The target is a cytoplasmic protein with the sequence: MSINKRWLTFVLSDDGSFDELIIKIELAFKHKLICIDDEGRYIASADLDEFSINVIDKVDRLSKLLCDEDYTLKITIYSEEYFNDEFEEYIKKILHKNGIQWKRCVWTPDKLAC

The starting antibody Fv, numbered sequentially along each chain, is: VH: QVQLQESGPGLVKPSETLSLTCTVSGFSVSNSRLHWVRQAPGKGLEWLGVINAQFPPLYNTPFTSRLTISVDTSKNQFSLKLSSVTAADTAVYYCARQAPLDEFHWGQGTLVTVSS VL: EIVLTQSPDFQSVTPKEKVTITCRASQSVGDDLHWYQQKPDQSPKLLIKHAKTLQSGIPSRFSGSGSGTDFTLTINSLEAEDAATYYCQQVYSDPITFGQGTKLEIK

Predicted complex (target, then binder):
Amino acid sequence: MSINKRWLTFVLSDDGSFDELIIKIELAFKHKLICIDDEGRYIASADLDEFSINVIDKVDRLSKLLCDEDYTLKITIYSEEYFNDEFEEYIKKILHKNGIQWKRCVWTPDKLAC
Amino acid sequence: QVQLQESGPGLVKPSETLSLTCTVSGFSVSNSRLHWVRQAPGKGLEWLGVINAQFPPLYNTPFTSRLTISVDTSKNQFSLKLSSVTAADTAVYYCARQAPLDEFHWGQGTLVTVSS
Amino acid sequence: EIVLTQSPDFQSVTPKEKVTITCRASQSVGDDLHWYQQKPDQSPKLLIKHAKTLQSGIPSRFSGSGSGTDFTLTINSLEAEDAATYYCQQVYSDPITFGQGTKLEIK
């Protein structure tokens, strides 16, 4: 079975630590995250069947260079039925209800920035 | 594809423990919020509680002392135990999965009668 | 606990007429309110999600409106098959709660 993946990515406005952000995301999505070290950058992940989430640290520890100014929440969607505004608004509601602010969001591939 | 099926004894004696199992397919019990809801004959829907396998369950307040909800990830099942039952616990019991956009996917329901 | 109060408890309605059922929440639930139809010996069937969004496969004569504390389910031209009990459900916060139900009958 071939599944075309879509990504909804949020650039977050959180100024706390990565560990504190992980706790907020776990409470918001009601699912524990598993953190891995991706070549010097932490990524915390969970699979929720219809989509998965990744929280990406802004610091690359191997290069010591600033990779990003902000944390990233990346949502991978496995089904075209969630590649729409209804799902985007659902995720925004979850973030808002749990005090997780963002600067912008973008669909990949091929959607205008949120 | 998403399917939930309740199973367990249809008759339980007063003061004993009501025990039900929900067998699911099309999703993993470890990844979902999973609910028990009941409906006494001729009455409305009453939420009993919710579990996500990675978090402690949450029970409706009247049931906190009698209710246990648990998950068996190896069998892709979750269960309900309600202790010290009375005739007031006679109801159709539903299991349900909370899908994205907070849509409930309901089981068929199973009648449990509490009678001597 | 968020209490949902439906009105009316019961209504007998002539086919083709417009039916309005209300649900009032004891505190704001935003748009986190769903509407269900339930026929005897069946599981609840989702009609409207998030106050206003018609579920796939549900006839367009059903619609929902409202936000915050006051919500309305409308059946614009009642058909015989719409005789059932209707429930509102809030999914804003645990414990999840339901309205007491509204039973519709056909005259």

All structures and changes in binding described here come from computation, not from experiment.

## Step 1: Heavy-chain F55K

In CDR-H2, heavy-chain F55 rests against a target loop formed by K30, H31 and K32. With F55K, the design comes out far behind the starting sequence, the initial reference, in the prediction. No reliable bound structure emerges, plausibly because the new positive charge is repelled by the target's lysines.

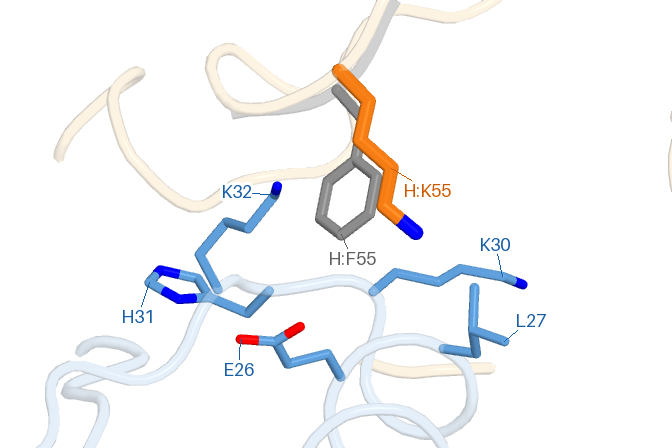
Heavy-chain F55K is overlaid on the reference pose near target K30, H31 and K32, with the old side chain gray, the new one orange and target residues blue. Only one of the repeated predictions is pictured each time, with dashes for its possible hydrogen bonds; the discussion ignores those that don't recur across predictions.

## Step 2: Heavy-chain P100F + light-chain V91H

Heavy-chain P100, in CDR-H3, sits against target E50, F51 and Y82, whereas light-chain V91, in CDR-L3, makes no consistent contact. Replacing both brings a large predicted loss. The antibody cannot be placed with confidence; phenylalanine may crowd the proline's site, but the two substitutions cannot be judged separately.

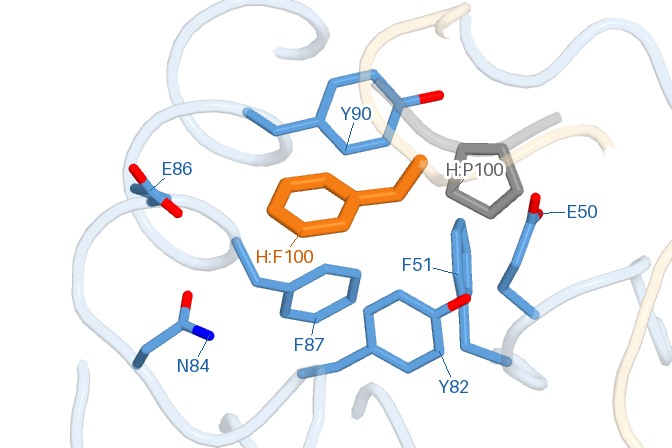
Heavy-chain P100F is shown with target E50, F51 and Y82.

## Step 3: Heavy-chain S28G + P100M

Methionine now replaces the proline facing target E50, F51 and Y82, while glycine replaces CDR-H1 S28, which only grazes target D49. This pair falls far behind in the prediction, leaving no dependable model of the complex. Both substitutions add backbone freedom, so either could loosen a binding loop.

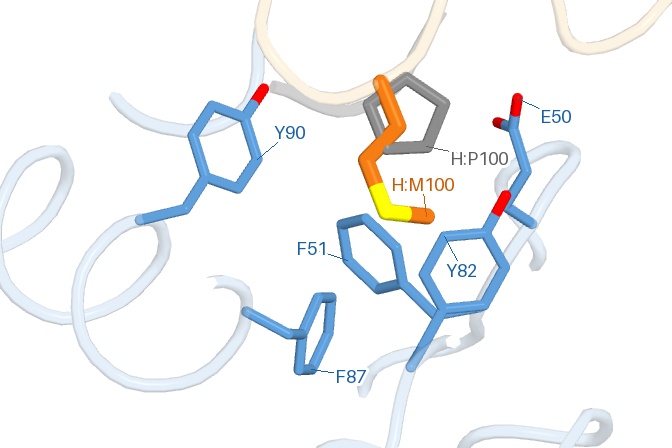
Heavy-chain P100M appears beside target E50, F51 and Y82.

## Step 4: Heavy-chain L101S + light-chain Y92F

Heavy-chain L101, in CDR-H3, touches the target's helical residues Y82, E86 and Y90. Light-chain Y92, in CDR-L3, lies against target K97 and hydrogen-bonds to it through its own backbone. The predicted loss on replacing both is large, and the binding geometry becomes uncertain. Removing leucine's hydrophobic bulk seems more disruptive than removing tyrosine's hydroxyl, although neither change is isolated.

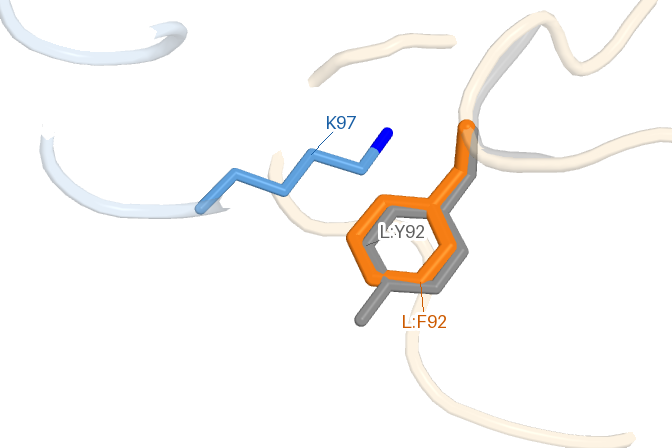
Light-chain Y92F is overlaid on the reference pose beside target K97.

## Step 5: Heavy-chain L101Y

The same leucine, against target Y82, E86 and Y90, becomes tyrosine. This variant comes out ahead in the prediction and becomes the reference.

Heavy-chain Y101 keeps those partners, reaches target F87 and hydrogen-bonds to its backbone. Elsewhere, light-chain H50 gains a hydrogen bond to target K93, and heavy-chain P100 loses contact with target F51. A broad ring probably fills this aromatic patch better than leucine does.

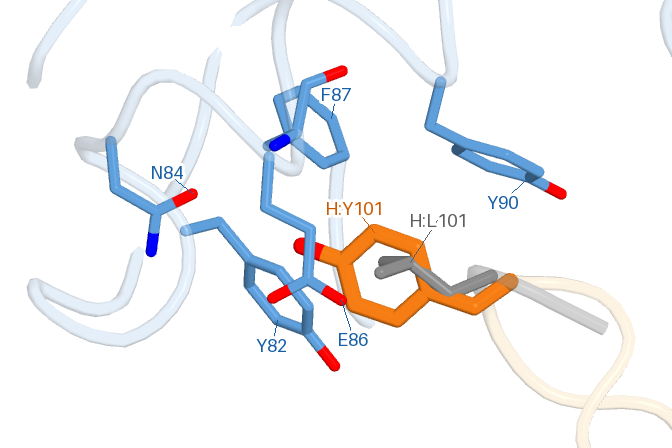
Heavy-chain L101Y is shown among target Y82, E86, F87 and Y90.

## Step 6: Heavy-chain Y101H

Histidine replaces the new tyrosine, which contacts target Y82, E86, F87 and Y90. A large predicted loss follows, with no trustworthy bound arrangement. Aromaticity alone appears insufficient: the smaller, more polar imidazole is likely a poor match for these hydrophobic rings.

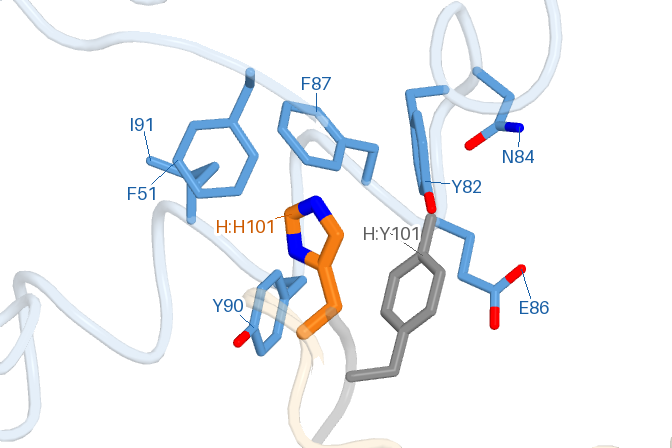
Heavy-chain Y101H is overlaid on the reference pose near target Y82, F87 and Y90.

## Step 7: Light-chain Y92Q

Light-chain Y92, which engages target K97 through both packing and a backbone hydrogen bond, becomes glutamine. The design comes out behind in the prediction. Glutamine only brushes the lysine and the hydrogen bond disappears, suggesting that it gives up the ring's packing without offering a compensating attraction.

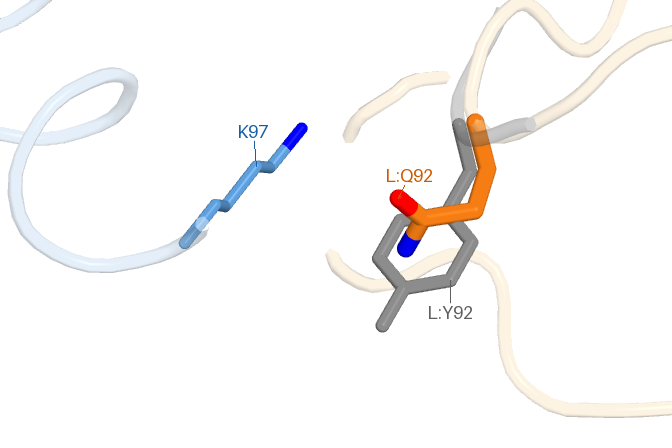
Light-chain Y92Q appears beside target K97.

## Step 8: Heavy-chain Y101F

This substitution removes the hydroxyl from heavy-chain Y101, a residue that occupies the aromatic patch and hydrogen-bonds to the backbone of target F87. The prediction is essentially unchanged, and the reference keeps tyrosine.

Phenylalanine still touches target Y82, E86, F87 and Y90. The bond to F87 is gone, while the residue's own backbone bonds to target Y90. The large hydrophobic ring therefore seems to matter more than the hydroxyl.

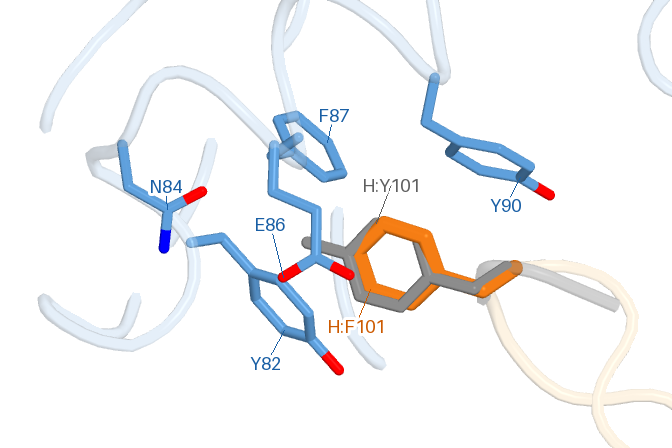
Heavy-chain Y101F is shown with target Y82, E86, F87 and Y90.

## Step 9: Heavy-chain Q54S

In the current reference, heavy-chain Q54 of CDR-H2 leans on target K32. Shortening it to serine leaves the design level in the prediction, and the substitution is not retained. Serine maintains the contact, so a long side chain appears unnecessary here.

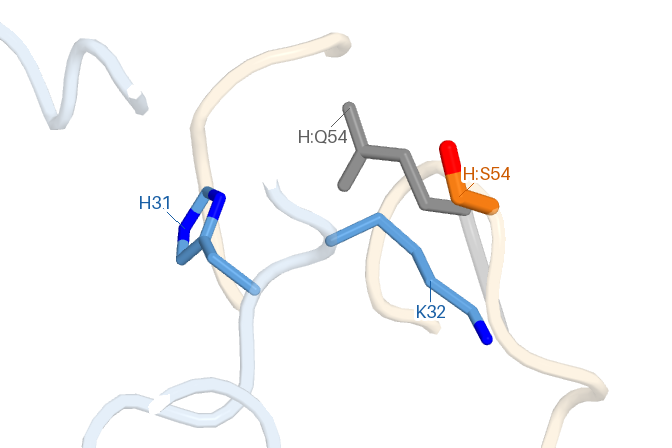
Heavy-chain Q54S appears next to target H31 and K32.

## Step 10: Heavy-chain R33K + Y101F

Heavy-chain R33, in CDR-H1, lies against target K30 despite their like charges. Its change to lysine accompanies Y101F at the aromatic patch around target F87. Together they come out far behind in the prediction, without a convincing bound structure.

Because Y101F alone is neutral, suspicion falls on R33K or on the combination. Arginine's flat, delocalized guanidinium group may tolerate a neighboring lysine better than a compact ammonium group does.

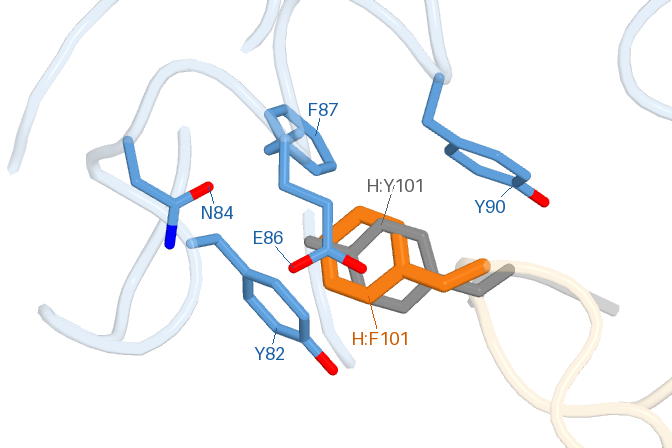
Heavy-chain Y101F is drawn among target Y82, E86, F87 and Y90.

## Step 11: Light-chain Y92D

Aspartate replaces the light-chain tyrosine lying along target K97. The result is a predicted gain, and Y92D joins heavy-chain L101Y in the reference.

Light-chain D92 preserves the backbone hydrogen bond and adds a salt bridge to target K97. Charge pairing probably more than repays the lost ring, as neutral glutamine cannot. Meanwhile, heavy-chain Q54 gains a hydrogen bond to the backbone of target K32, and light-chain H50 loses its bond to target K93.

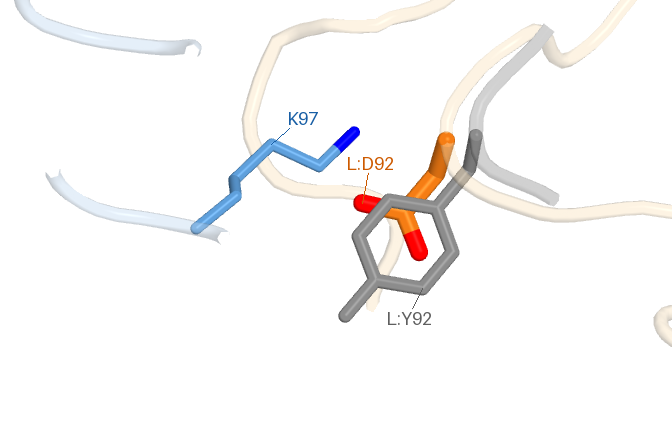
Light-chain Y92D is shown with target K97.

## Step 12: Heavy-chain F55M

Heavy-chain F55, against target K30, H31 and K32, becomes methionine. There is neither a clear predicted gain nor a loss, so the reference stands.

Methionine contacts target K30 and K32. Heavy-chain N31 gains contact with target D47 and heavy-chain D102 hydrogen-bonds to target Y90, while heavy-chain Q54 loses its bond to the target K32 backbone. Given the lysine result, this site seems to suit an uncharged, hydrophobic side chain, aromatic or not.

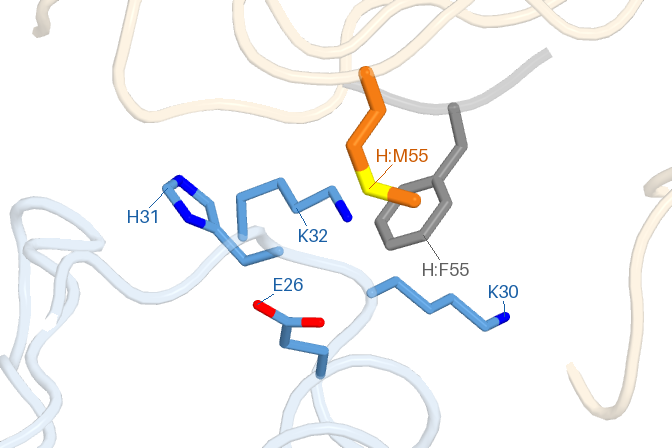
Heavy-chain F55M appears beside target K30, H31 and K32.

## Step 13: Heavy-chain Y101K

Lysine takes the place of heavy-chain Y101 among target Y82, E86, F87 and Y90. The prediction puts this variant far behind and gives no secure placement for it. Any attraction to target E86 is probably outweighed by losing the ring and placing a charge among aromatic residues.

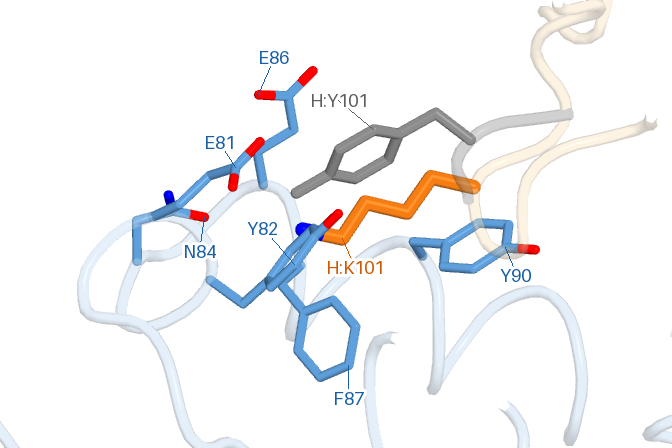
Heavy-chain Y101K is overlaid on the reference pose near target Y82, E86, F87 and Y90.

## Step 14: Heavy-chain Q54T + F55M

Heavy-chain Q54 now touches target H31 and K32, hydrogen-bonding to the former and to the backbone of the latter, while heavy-chain F55 spans target K30 through K32. Substituting both yields a predicted gain, and both changes enter the reference.

Threonine retains the packing and the backbone bond but not the bond to target H31; methionine rests on target K30 and H31. As in step 12, heavy-chain N31 reaches target D47 and heavy-chain D102 bonds to target Y90. Since F55M alone is neutral, the benefit presumably comes from Q54T or from the pairing, perhaps because these added contacts now coexist with the bond to target K32.

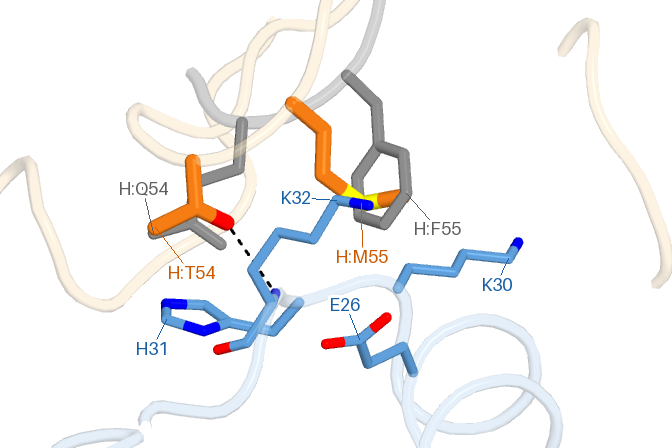
Heavy-chain Q54T + F55M is shown with target K30, H31 and K32.

## Step 15: Heavy-chain S32G + P100V

Heavy-chain S32, in CDR-H1, makes marginal contact with target D49, and heavy-chain P100 meets target E50, F51 and Y82. With glycine and valine in their places, the design comes out behind in the prediction.

Glycine has no stable target partner. Valine keeps proline's partners, adds target F87 and forms a backbone hydrogen bond to target Y90, against which heavy-chain D102 now also packs. These contacts do not explain the loss.

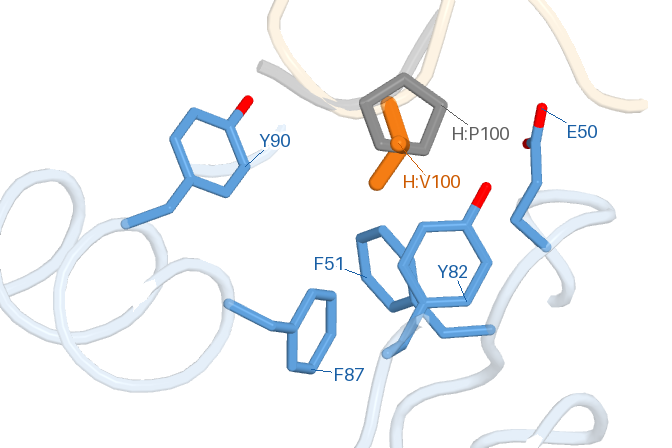
Heavy-chain P100V appears among target E50, F51, Y82, F87 and Y90.

## Step 16: Heavy-chain S28T + Q98E

The backbone of heavy-chain S28 now hydrogen-bonds to target D49, whereas Q98, in CDR-H3, has no persistent target contact. The double substitution draws level with the reference in the prediction and is not carried forward. Threonine keeps the backbone bond and glutamate remains unengaged, suggesting that neither side chain contributes much.

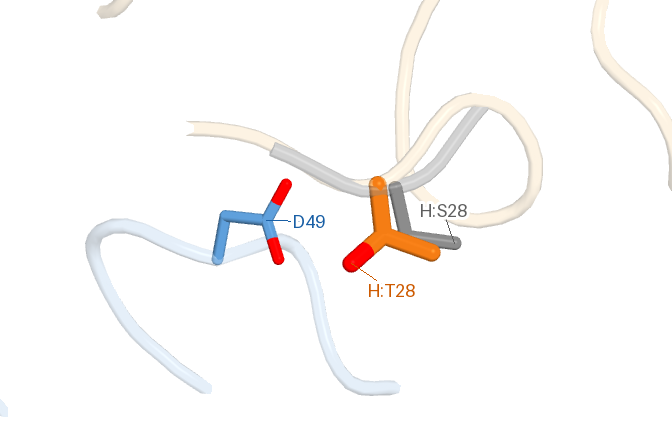
Heavy-chain S28T is shown beside target D49.

## Step 17: Heavy-chain P100S

Serine alone replaces the proline nestled against target E50, F51 and Y82. The predicted loss is large, and no well-defined complex results. A small polar residue probably supplies neither proline's nonpolar surface nor its restraint on the CDR-H3 backbone.

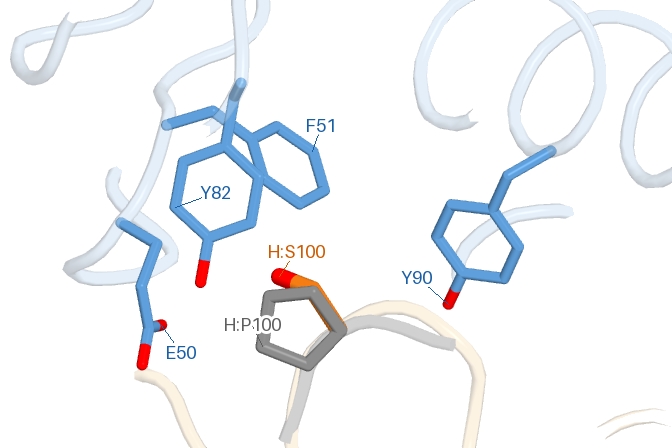
Heavy-chain P100S is overlaid on the reference pose near target E50, F51 and Y82.

## Step 18: Heavy-chain P100V

Valine replaces the same proline at target E50, F51 and Y82, this time with heavy-chain S32 intact. It comes out behind in the prediction, so proline stays.

The extra contacts with target F87 and Y90 seen in step 15 recur, and P100V is evidently sufficient for a loss without S32G. Valine's compact nonpolar shape may explain why it fares better than serine, while proline's advantage may lie in holding the loop's conformation.

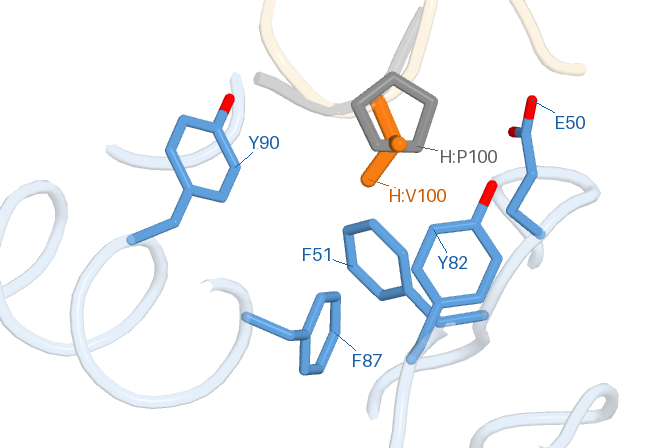
Heavy-chain P100V is drawn with target E50, F51, Y82, F87 and Y90.

## What the predictions favor

The best design combines heavy-chain Q54T + F55M + L101Y with light-chain Y92D. It comes out far ahead of the start in the prediction, with a confidently modelled interface.

Its sequence is: VH: QVQLQESGPGLVKPSETLSLTCTVSGFSVSNSRLHWVRQAPGKGLEWLGVINATMPPLYNTPFTSRLTISVDTSKNQFSLKLSSVTAADTAVYYCARQAPYDEFHWGQGTLVTVSS VL: EIVLTQSPDFQSVTPKEKVTITCRASQSVGDDLHWYQQKPDQSPKLLIKHAKTLQSGIPSRFSGSGSGTDFTLTINSLEAEDAATYYCQQVDSDPITFGQGTKLEIK

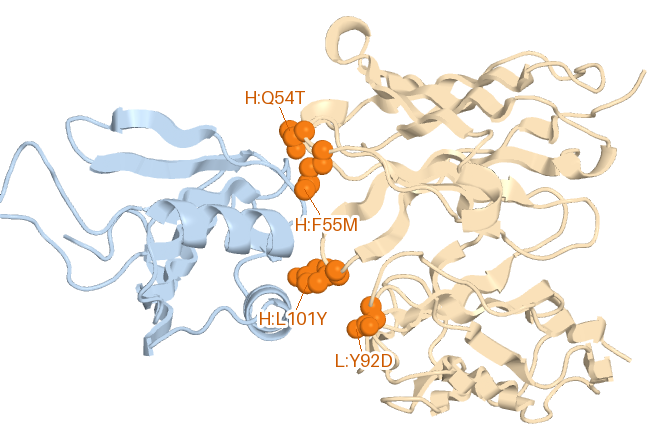
The whole final complex shows the target in pale blue, the antibody in pale orange and the side chains that differ from the start as orange spheres.

At the target's aromatic patch of F51, Y82, F87 and Y90, the predictions favor proline at heavy-chain 100 followed by tyrosine or phenylalanine at 101. The target's helical lysines favor acidic partners: light-chain D31 and D32 pair with target K93, and light-chain D32 and D92 with target K97. Conversely, heavy-chain R97 pairs with target D49 and E50, and light-chain K49 with target E86, although of these charge pairs only the one at light-chain 92 is probed by substitution.

Along the target loop from K30 to K32, the preferred arrangement is heavy-chain T54 beside hydrophobic M55, with heavy-chain R33 probably best retained. The predictions disfavor lysine at heavy-chain 55 or 101, histidine at heavy-chain 101, glutamine at light-chain 92 and every tested variant lacking heavy-chain P100, even when its replacement makes more contacts.